# Mutating a nanobody against an ATP-binding protein from Bacilli

The target was an ATP-binding protein from Bacilli.

Target sequence: MRDIITIPINGEESLMIACDNSGAIGMKEQDIVHVPYETVAYYSFRVAVMECMAAGGQPMSVVLHNFCGNEPWEELLQGIQKGVKELGLKDISITGSTESNFIMLQSAVGLMVLGRKYLDKRTELLFSNHLNVAVIGLPLVGPEVITQSDDIVPLSVFQDINNLDDAMIWPVGSKGVLSELYQIFAKKKFTAEMITTNIDLLKSSGPATCFIVVYDANHEEQVRKLAGDFFHQIKIE

Starting nanobody, numbered sequentially along the chain: QLQLVESGGGLVQAGGSMRLSCAASRNIELYQMGWHRQAPGKQRELVAKILVTSTFYADSVKGRFTISRDNTKNTVYLQMNSLKVEDTAVYYCAAFDMEKEEYYWGQGTQVTVSS

Modelled complex:
Amino acid sequence: MRDIITIPINGEESLMIACDNSGAIGMKEQDIVHVPYETVAYYSFRVAVMECMAAGGQPMSVVLHNFCGNEPWEELLQGIQKGVKELGLKDISITGSTESNFIMLQSAVGLMVLGRKYLDKRTELLFSNHLNVAVIGLPLVGPEVITQSDDIVPLSVFQDINNLDDAMIWPVGSKGVLSELYQIFAKKKFTAEMITTNIDLLKSSGPATCFIVVYDANHEEQVRKLAGDFFHQIKIE
Amino acid sequence: QLQLVESGGGLVQAGGSMRLSCAASRNIELYQMGWHRQAPGKQRELVAKILVTSTFYADSVKGRFTISRDNTKNTVYLQMNSLKVEDTAVYYCAAFDMEKEEYYWGQGTQVTVSS
């Protein structure tokens, strides 16, 4: 179950809220993982915005809850703005609150993406006997996010494929591609041995480095064209 | 299991320089590598960490110490400049496996800074 809140606004629109957080990761001495705050915020934004968009939302605002003090604020904003630029989003409001009353020993960041969903937006698959499945990008974790950054799906590619009418987008999380496929196709019986792919089905996609797309077979050429070298076929017998 | 072996320690005069090396038994690309130290009668403390190219330094060594890595040799280095008597400690190489959330430690190498 995706951690997304949908609030009806009127008979045509809903407000969507997607969240991500990060703890003990940043540049404080007692952080467990030491990376720049721009990187922390960029990947938290990727997780939240991809969840929002995959659920049919159009991002409109970002709320940043900063527990790292005043100094990291600008780097955190730069991370969010990098993702906003990759999506080509205009007029995105970014706001937040910084806790600075007490010195925190470890970093903590909460991030929300607010989006608008029109109630006639289709986010579920049409009944079709001719569905194809692919993974766009690669499931990457930890230092691989930096060393193999060219294999991480660009947000622009995610957006282009998400805009297809006859495609369903499903971000891949910590439990990996196989776990997501079981959720997408819950009514079908299959096992890992029935799947043919070059993707490691069990590997985590740590900060949303790839996503699954399910699409009408008639759109195969279009999906491949949009995804380019990020396209990885999934065949289920 | 990943094994870490430190070298390069010894005696040095205050104001001097020294370079520590940590040889790993396996590829270290996917580990957050670091140096910790323990002075007599004190707790072990972080000195420096490196994850790919991102570095972190404790305030007590910032500007004087430099951590680096050579993945082709599976080796991490600590260049220590402008050494002070209070830098005297046993220095430990550490690797943190981010996937398993586990630490691996070397046996340590003694650094002694004389006045």

All structures and effects on binding described here were predicted computationally, not measured.

## A58R

With A58R, the binder was expected to bind about as tightly as the starting design. Ala58, in CDR2, only grazed the target's Glu29, whereas arginine reached it and formed a salt bridge. Such a pair may gain little when both charges could otherwise be solvated by water. The starting sequence remained the working design.

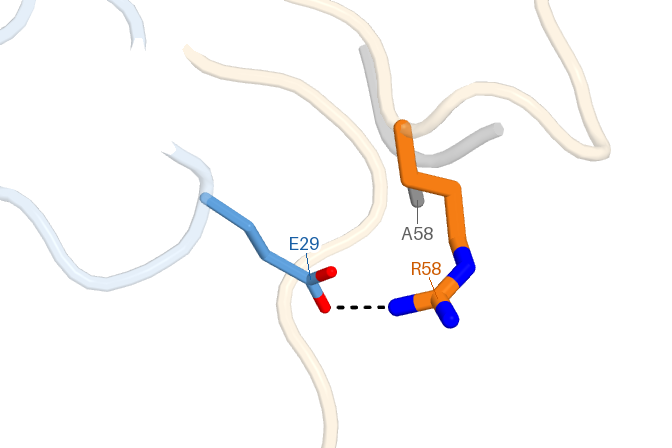
A58R beside the target's Glu29, with the old side chain in gray, the new one in orange and the target in blue. Throughout, dashed lines are the polar contacts of just the one model drawn; the description keeps to bonds found in a majority of the models.

## L30I

In terms of predicted binding, L30I left the nanobody on par with the working design. Leu30, in CDR1, lay against the target's Pro143 and Glu144, while isoleucine only brushed Pro143. That packing therefore seemed to contribute little, and the mutation was not kept.

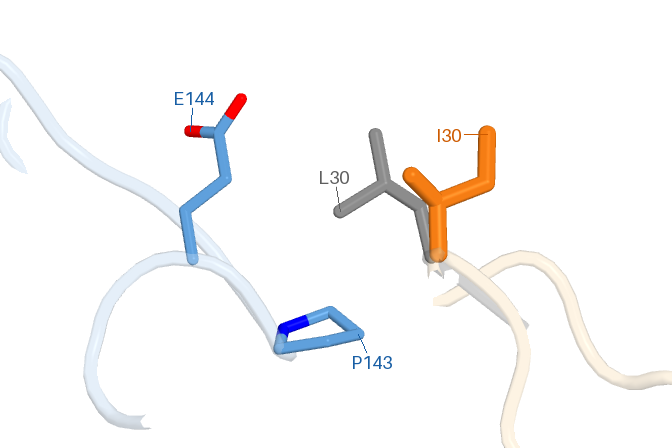
L30I with the target's Pro143 and Glu144.

## V52K and S54G

Carrying V52K and S54G in CDR2, the binder was predicted to engage the target far less readily. Val52 had rested on a helical patch of the target formed by Pro143, Ile146 and Thr147, and Ser54 had skimmed the target's His34, Val35 and Pro36. The mutant could not be placed reliably on the target. A charge on that largely nonpolar patch could have been responsible, as could a loop loosened by glycine. Both mutations were dropped.

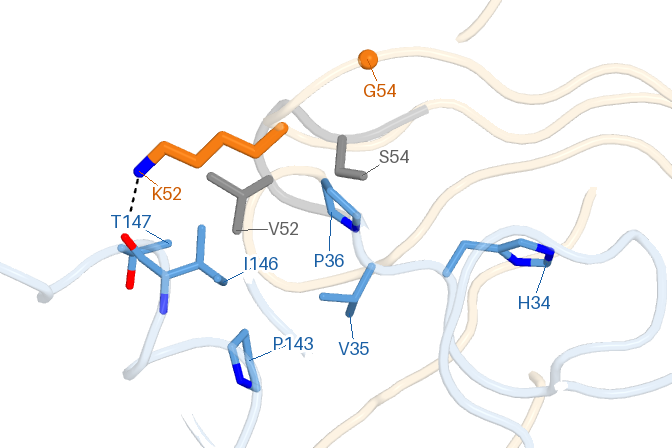
V52K and S54G with the target's His34, Val35, Pro36, Pro143, Ile146 and Thr147.

## M98F

When M98F was put into CDR3, predicted affinity rose. Phenylalanine covered the same target residues as methionine had, namely Val33, Gly142 and Pro143, and the binder's Tyr103 gained a hydrogen bond to the backbone of the target's Ile32. A rigid, flat, nonpolar ring probably fitted this surface better than a flexible chain did. The mutant became the working design.

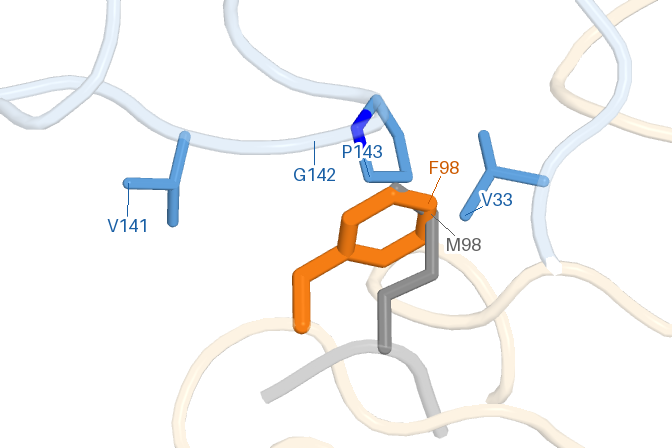
M98F with the target's Val33, Val141, Gly142 and Pro143.

## F56R and Y103F

The mutant combining F56R and Y103F showed a predicted loss of affinity. In CDR2, Phe56 had packed against the target's Met27, Glu29 and His34. Arginine kept Met27 and His34 and hydrogen-bonded to the latter, but both it and the binder's framework Leu46 lost touch with Glu29. In CDR3, Phe103 still lay against the target's Ile32 but lacked the hydroxyl that had bonded to its backbone. Either mutation could have carried the cost, and neither was kept.

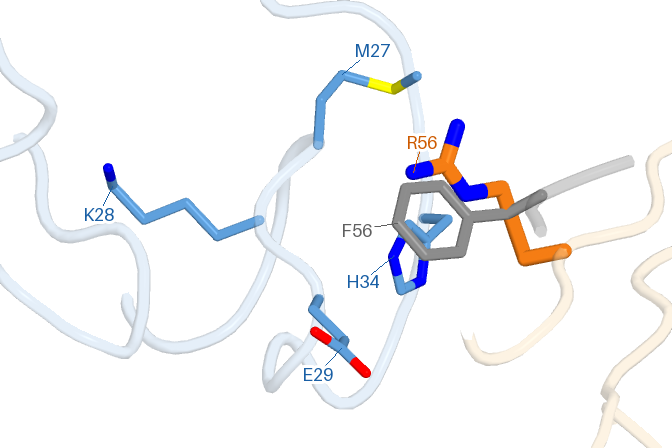
F56R with the target's Met27, Lys28, Glu29 and His34.

## E101L

With E101L, the binder was expected to bind more tightly. Neither glutamate nor leucine at this CDR3 position made a lasting contact with the target, so the contacts did not explain the gain. Removing a negative charge may have helped against an acidic target. Leu101 joined Phe98 in the working design.

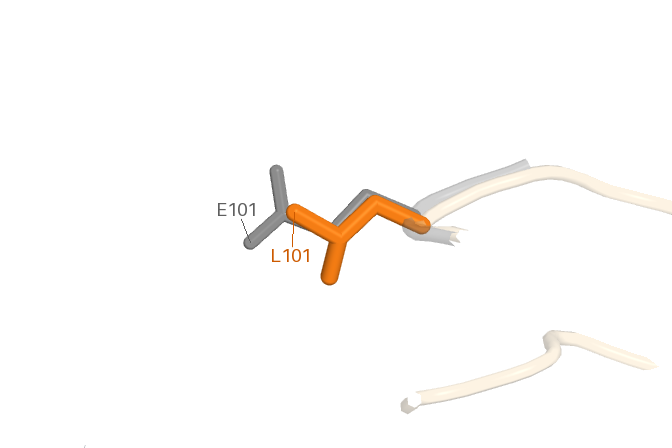
E101L, with no target residue near enough to be drawn.

## K49R

As far as computed binding went, K49R made the nanobody neither superior nor inferior to the working design. Lys49, in CDR2, hydrogen-bonded to the target's backbone at Asp31 and Ile32, and both bonded to and leaned on His34. Arginine reproduced all of this and added packing against Ile32.

Elsewhere, the binder's Asp59 came close to the like-charged Glu29 of the target, while its Leu46 and Leu51 lost their packing on the target's Glu29 and Ile146, respectively. Gains and losses may have cancelled, and Lys49 stayed.

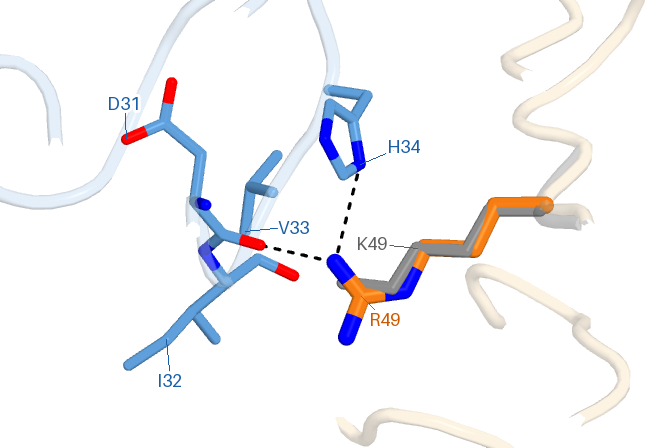
K49R with the target's Asp31, Ile32, Val33 and His34.

## S54F

Bearing S54F, the binder was predicted to bind the target more readily. Ser54 had no persistent contact in the working design, but phenylalanine reached from CDR2 to the target's Val35, Pro36 and Ile146. The ring most likely buried hydrophobic surface that a small polar side chain had left open. The mutation was carried forward.

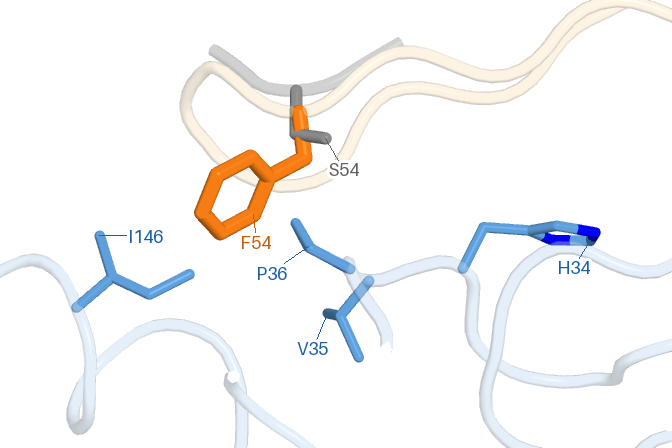
S54F with the target's His34, Val35, Pro36 and Ile146.

## F96V

When F96V was introduced into CDR3, computed affinity fell. Phe96 had packed against the target's Ile32 and Val33, whereas valine scarcely reached Ile32. In this version of the loop, the shorter side chain apparently could not make up the distance. The working design kept Phe96 at this step.

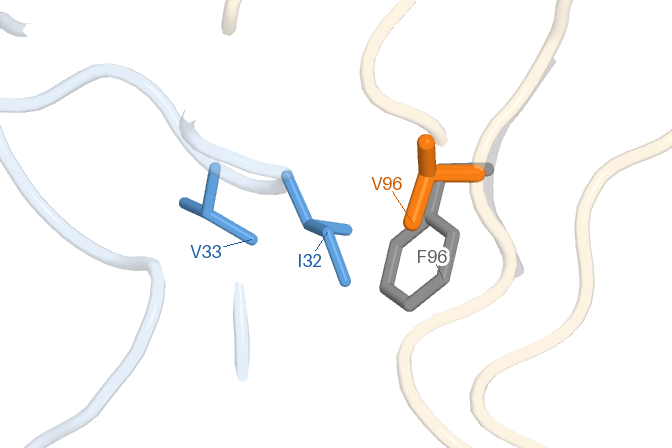
F96V with the target's Ile32 and Val33.

## F96V and E102G

Pairing F96V with E102G gave a predicted gain in affinity. Val96 now packed against the target's Ile32, though it lacked phenylalanine's contact with Val33. Position 102, also in CDR3, had no stable contact as either glutamate or glycine. The binder's Gln32 and Leu46 gained packing on the target's His34, while its Leu30 left the target's Glu144. The binder's Gln32 and Lys49 also gave up hydrogen bonds to the target's backbone at Ile32 and Asp31, respectively.

Because F96V alone had been unfavorable in the same background, E102G made the difference, perhaps by letting CDR3 settle differently. Whether glycine would have helped without valine was not tested. Both mutations entered the working design.

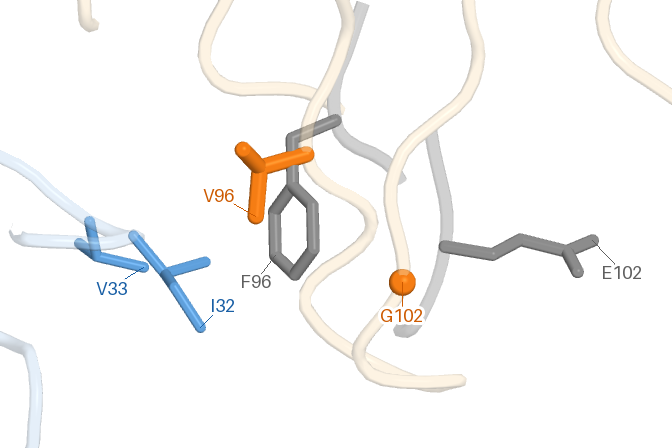
F96V and E102G with the target's Ile32 and Val33.

## Q32A

With Q32A, the binder was expected to bind far less tightly. Gln32, in CDR1, had lain against the target's His34 and hydrogen-bonded to its backbone, and alanine kept no steady contact. The binder's Leu46 also lost its packing on His34, and its Lys49 traded a hydrogen bond to His34 for one to the backbone of the target's Asp31. Its Phe54 shifted from the target's Met27 to Ile146. Glutamine seemed to organize the interface around the histidine, and it was retained.

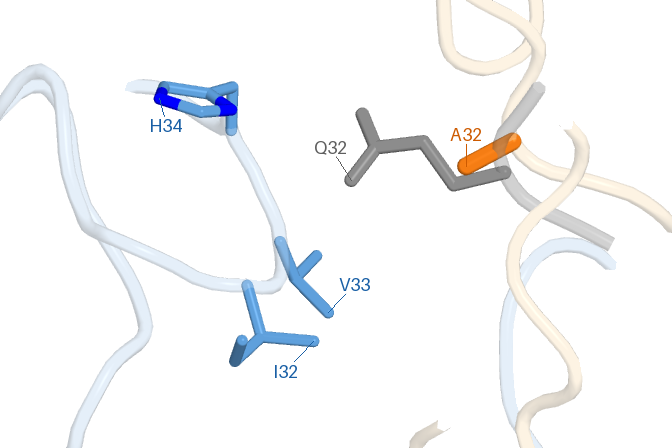
Q32A with the target's Ile32, Val33 and His34.

## F98L

In terms of predicted binding, F98L made the nanobody much inferior to the working design. Leucine still touched the target's Val33 and Pro143 but no longer covered Gly142. Among other shifts, the binder's Gln32 and Leu46 lost their packing on the target's His34, and new contacts, such as the binder's Leu30 against Pro143, did not compensate. Hydrophobicity alone appeared insufficient here, perhaps because a branched side chain cannot lie flat over a glycine as a ring can. Phe98 stayed.

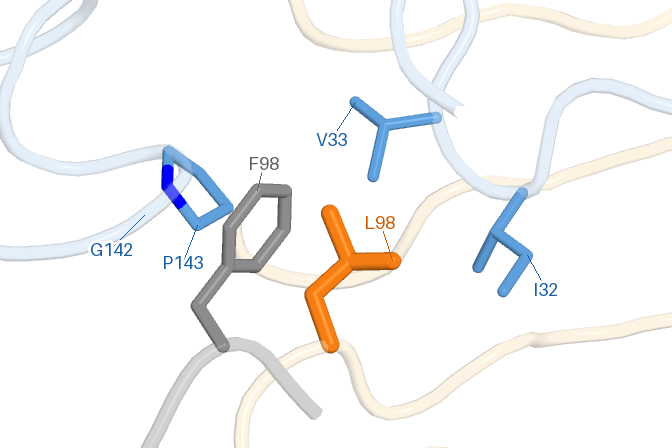
F98L with the target's Ile32, Val33, Gly142 and Pro143.

## Y31W

Carrying Y31W in CDR1, the binder was predicted to bind less readily. Tyrosine and tryptophan each made only glancing contact with the target's Pro143, so the interface offered no clear reason for the loss. The mutation was set aside.

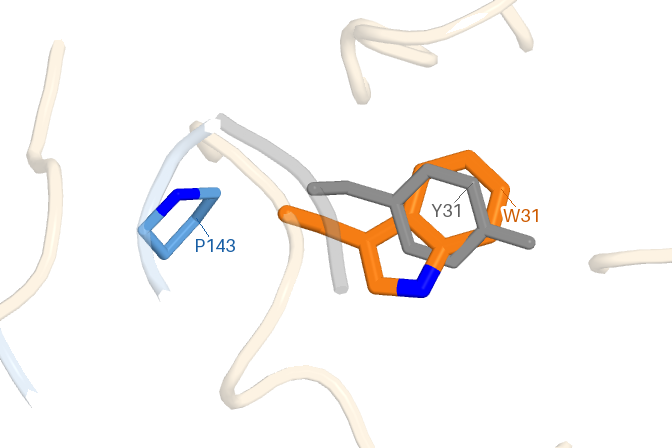
Y31W with the target's Pro143.

## F56I and Y103R

When F56I and Y103R went in together, predicted affinity fell sharply. The binder's Ile56 held on to the target's Met27 and His34 but lost Glu29. Its Arg103, like the tyrosine in this working design, only grazed the target's Asp31 and Ile32, and its Leu30 regained the target's Glu144. The missing ring at position 56 was a plausible cause, although the new charge in CDR3 could also have contributed. Neither mutation was kept.

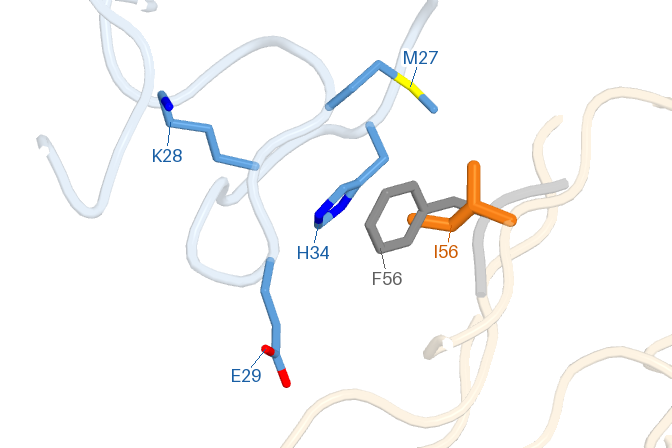
F56I with the target's Met27, Lys28, Glu29 and His34.

## F98Y

The F98Y mutant showed a large predicted loss of affinity. Tyrosine stayed on the target's Gly142 and Pro143 but lost the contact that phenylalanine had made with Val33. The added hydroxyl may have been too bulky or too polar for this site, displacing the ring. The working design again kept Phe98.

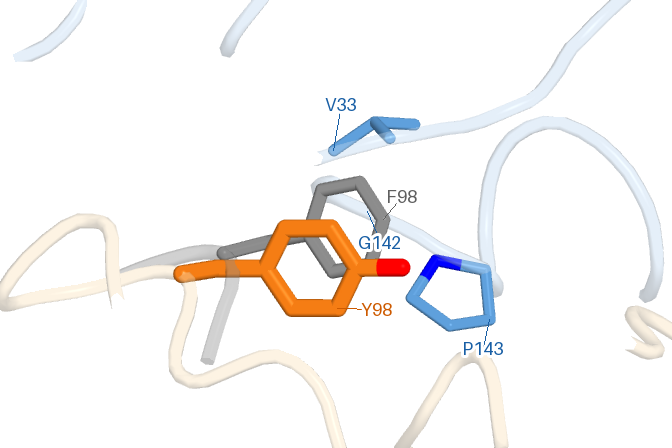
F98Y with the target's Val33, Gly142 and Pro143.

## Q32T and K49T

With Q32T and K49T, the binder was expected to bind much more weakly. Thr32 merely brushed the target's Ile32 and Val33, giving up glutamine's hold on His34. Thr49 still hydrogen-bonded to His34 but no longer packed against it or reached the Ile32 backbone. Among other rearrangements, the binder's Leu46 and Phe54 also came off the histidine. Threonine was probably too short to replace these long donors, though the separate costs could not be resolved. Both mutations were discarded.

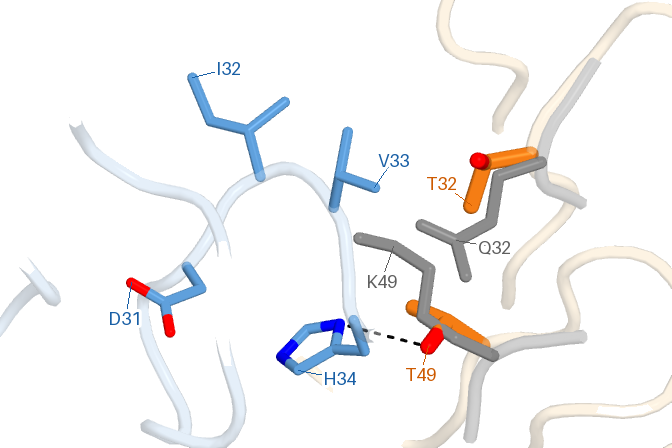
Q32T and K49T with the target's Asp31, Ile32, Val33 and His34.

## F56S

For modelled binding, F56S left the nanobody far inferior to the working design. Phe56 had spanned the target's Met27, Glu29 and His34, and with serine no dependable bound arrangement emerged. A small polar side chain presumably could not replace the ring's broad packing surface. The mutation was not adopted.

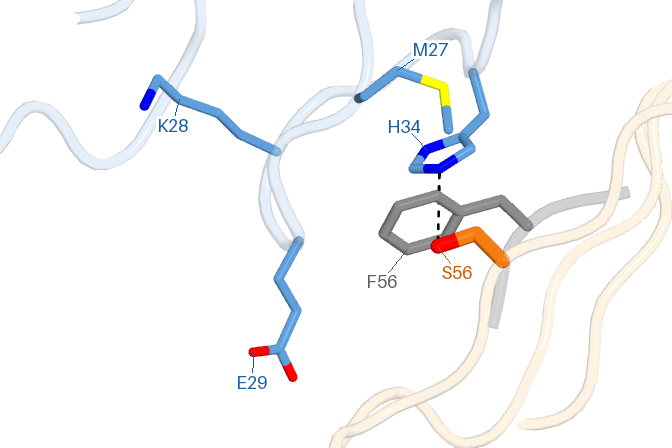
F56S with the target's Met27, Lys28, Glu29 and His34.

## The design with S54F, F96V, M98F, E101L and E102G

The best design overall carried S54F, F96V, M98F, E101L and E102G. It was predicted to bind far better than the starting nanobody, and its interface was modelled with confidence.

Final sequence: QLQLVESGGGLVQAGGSMRLSCAASRNIELYQMGWHRQAPGKQRELVAKILVTFTFYADSVKGRFTISRDNTKNTVYLQMNSLKVEDTAVYYCAAVDFEKLGYYWGQGTQVTVSS

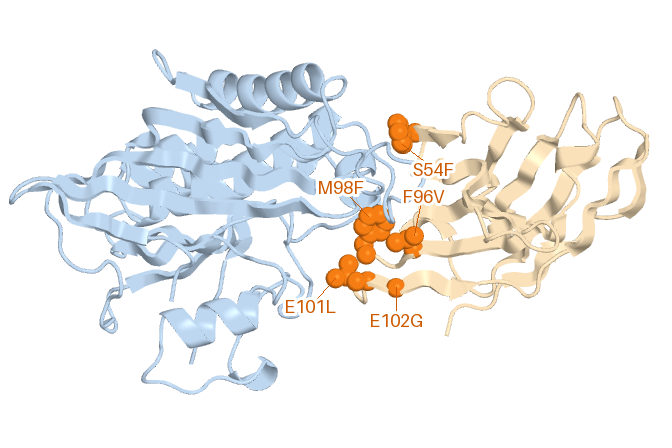
The whole final complex, with the target in pale blue, the binder in pale orange and the side chains that differ from the start as orange spheres.

## What the predictions favored

Along the target's loop from Met27 to Pro36, the predictions favored long hydrogen-bond donors flanked by nonpolar side chains. The binder's Gln32 and Lys49 reached the loop's backbone, and its Leu46, Phe54 and Phe56 joined them around the target's His34. Arginine was tolerated at binder position 49, and phenylalanine outperformed serine at 54.

On the neighboring surface, they favored phenylalanine at binder position 98, bridging the target's Val33, Gly142 and Pro143, with the aliphatic Leu51 and Val52 of the binder against the target's helix. CDR3 also benefited from changes that made no steady contact themselves: leucine for Glu101, and glycine for Glu102 alongside Val96.

The predictions argued against leucine or tyrosine at binder position 98, alanine at 32, serine at 56, tryptophan at 31, and valine at 96 without Gly102. Paired mutations that shortened both donors, replaced Phe56 and Tyr103, or put lysine at 52 with glycine at 54 also fared poorly. An added salt bridge to the target's Glu29 brought no predicted benefit, so close nonpolar fit and preserved hydrogen bonds around His34 appeared to be the better guides.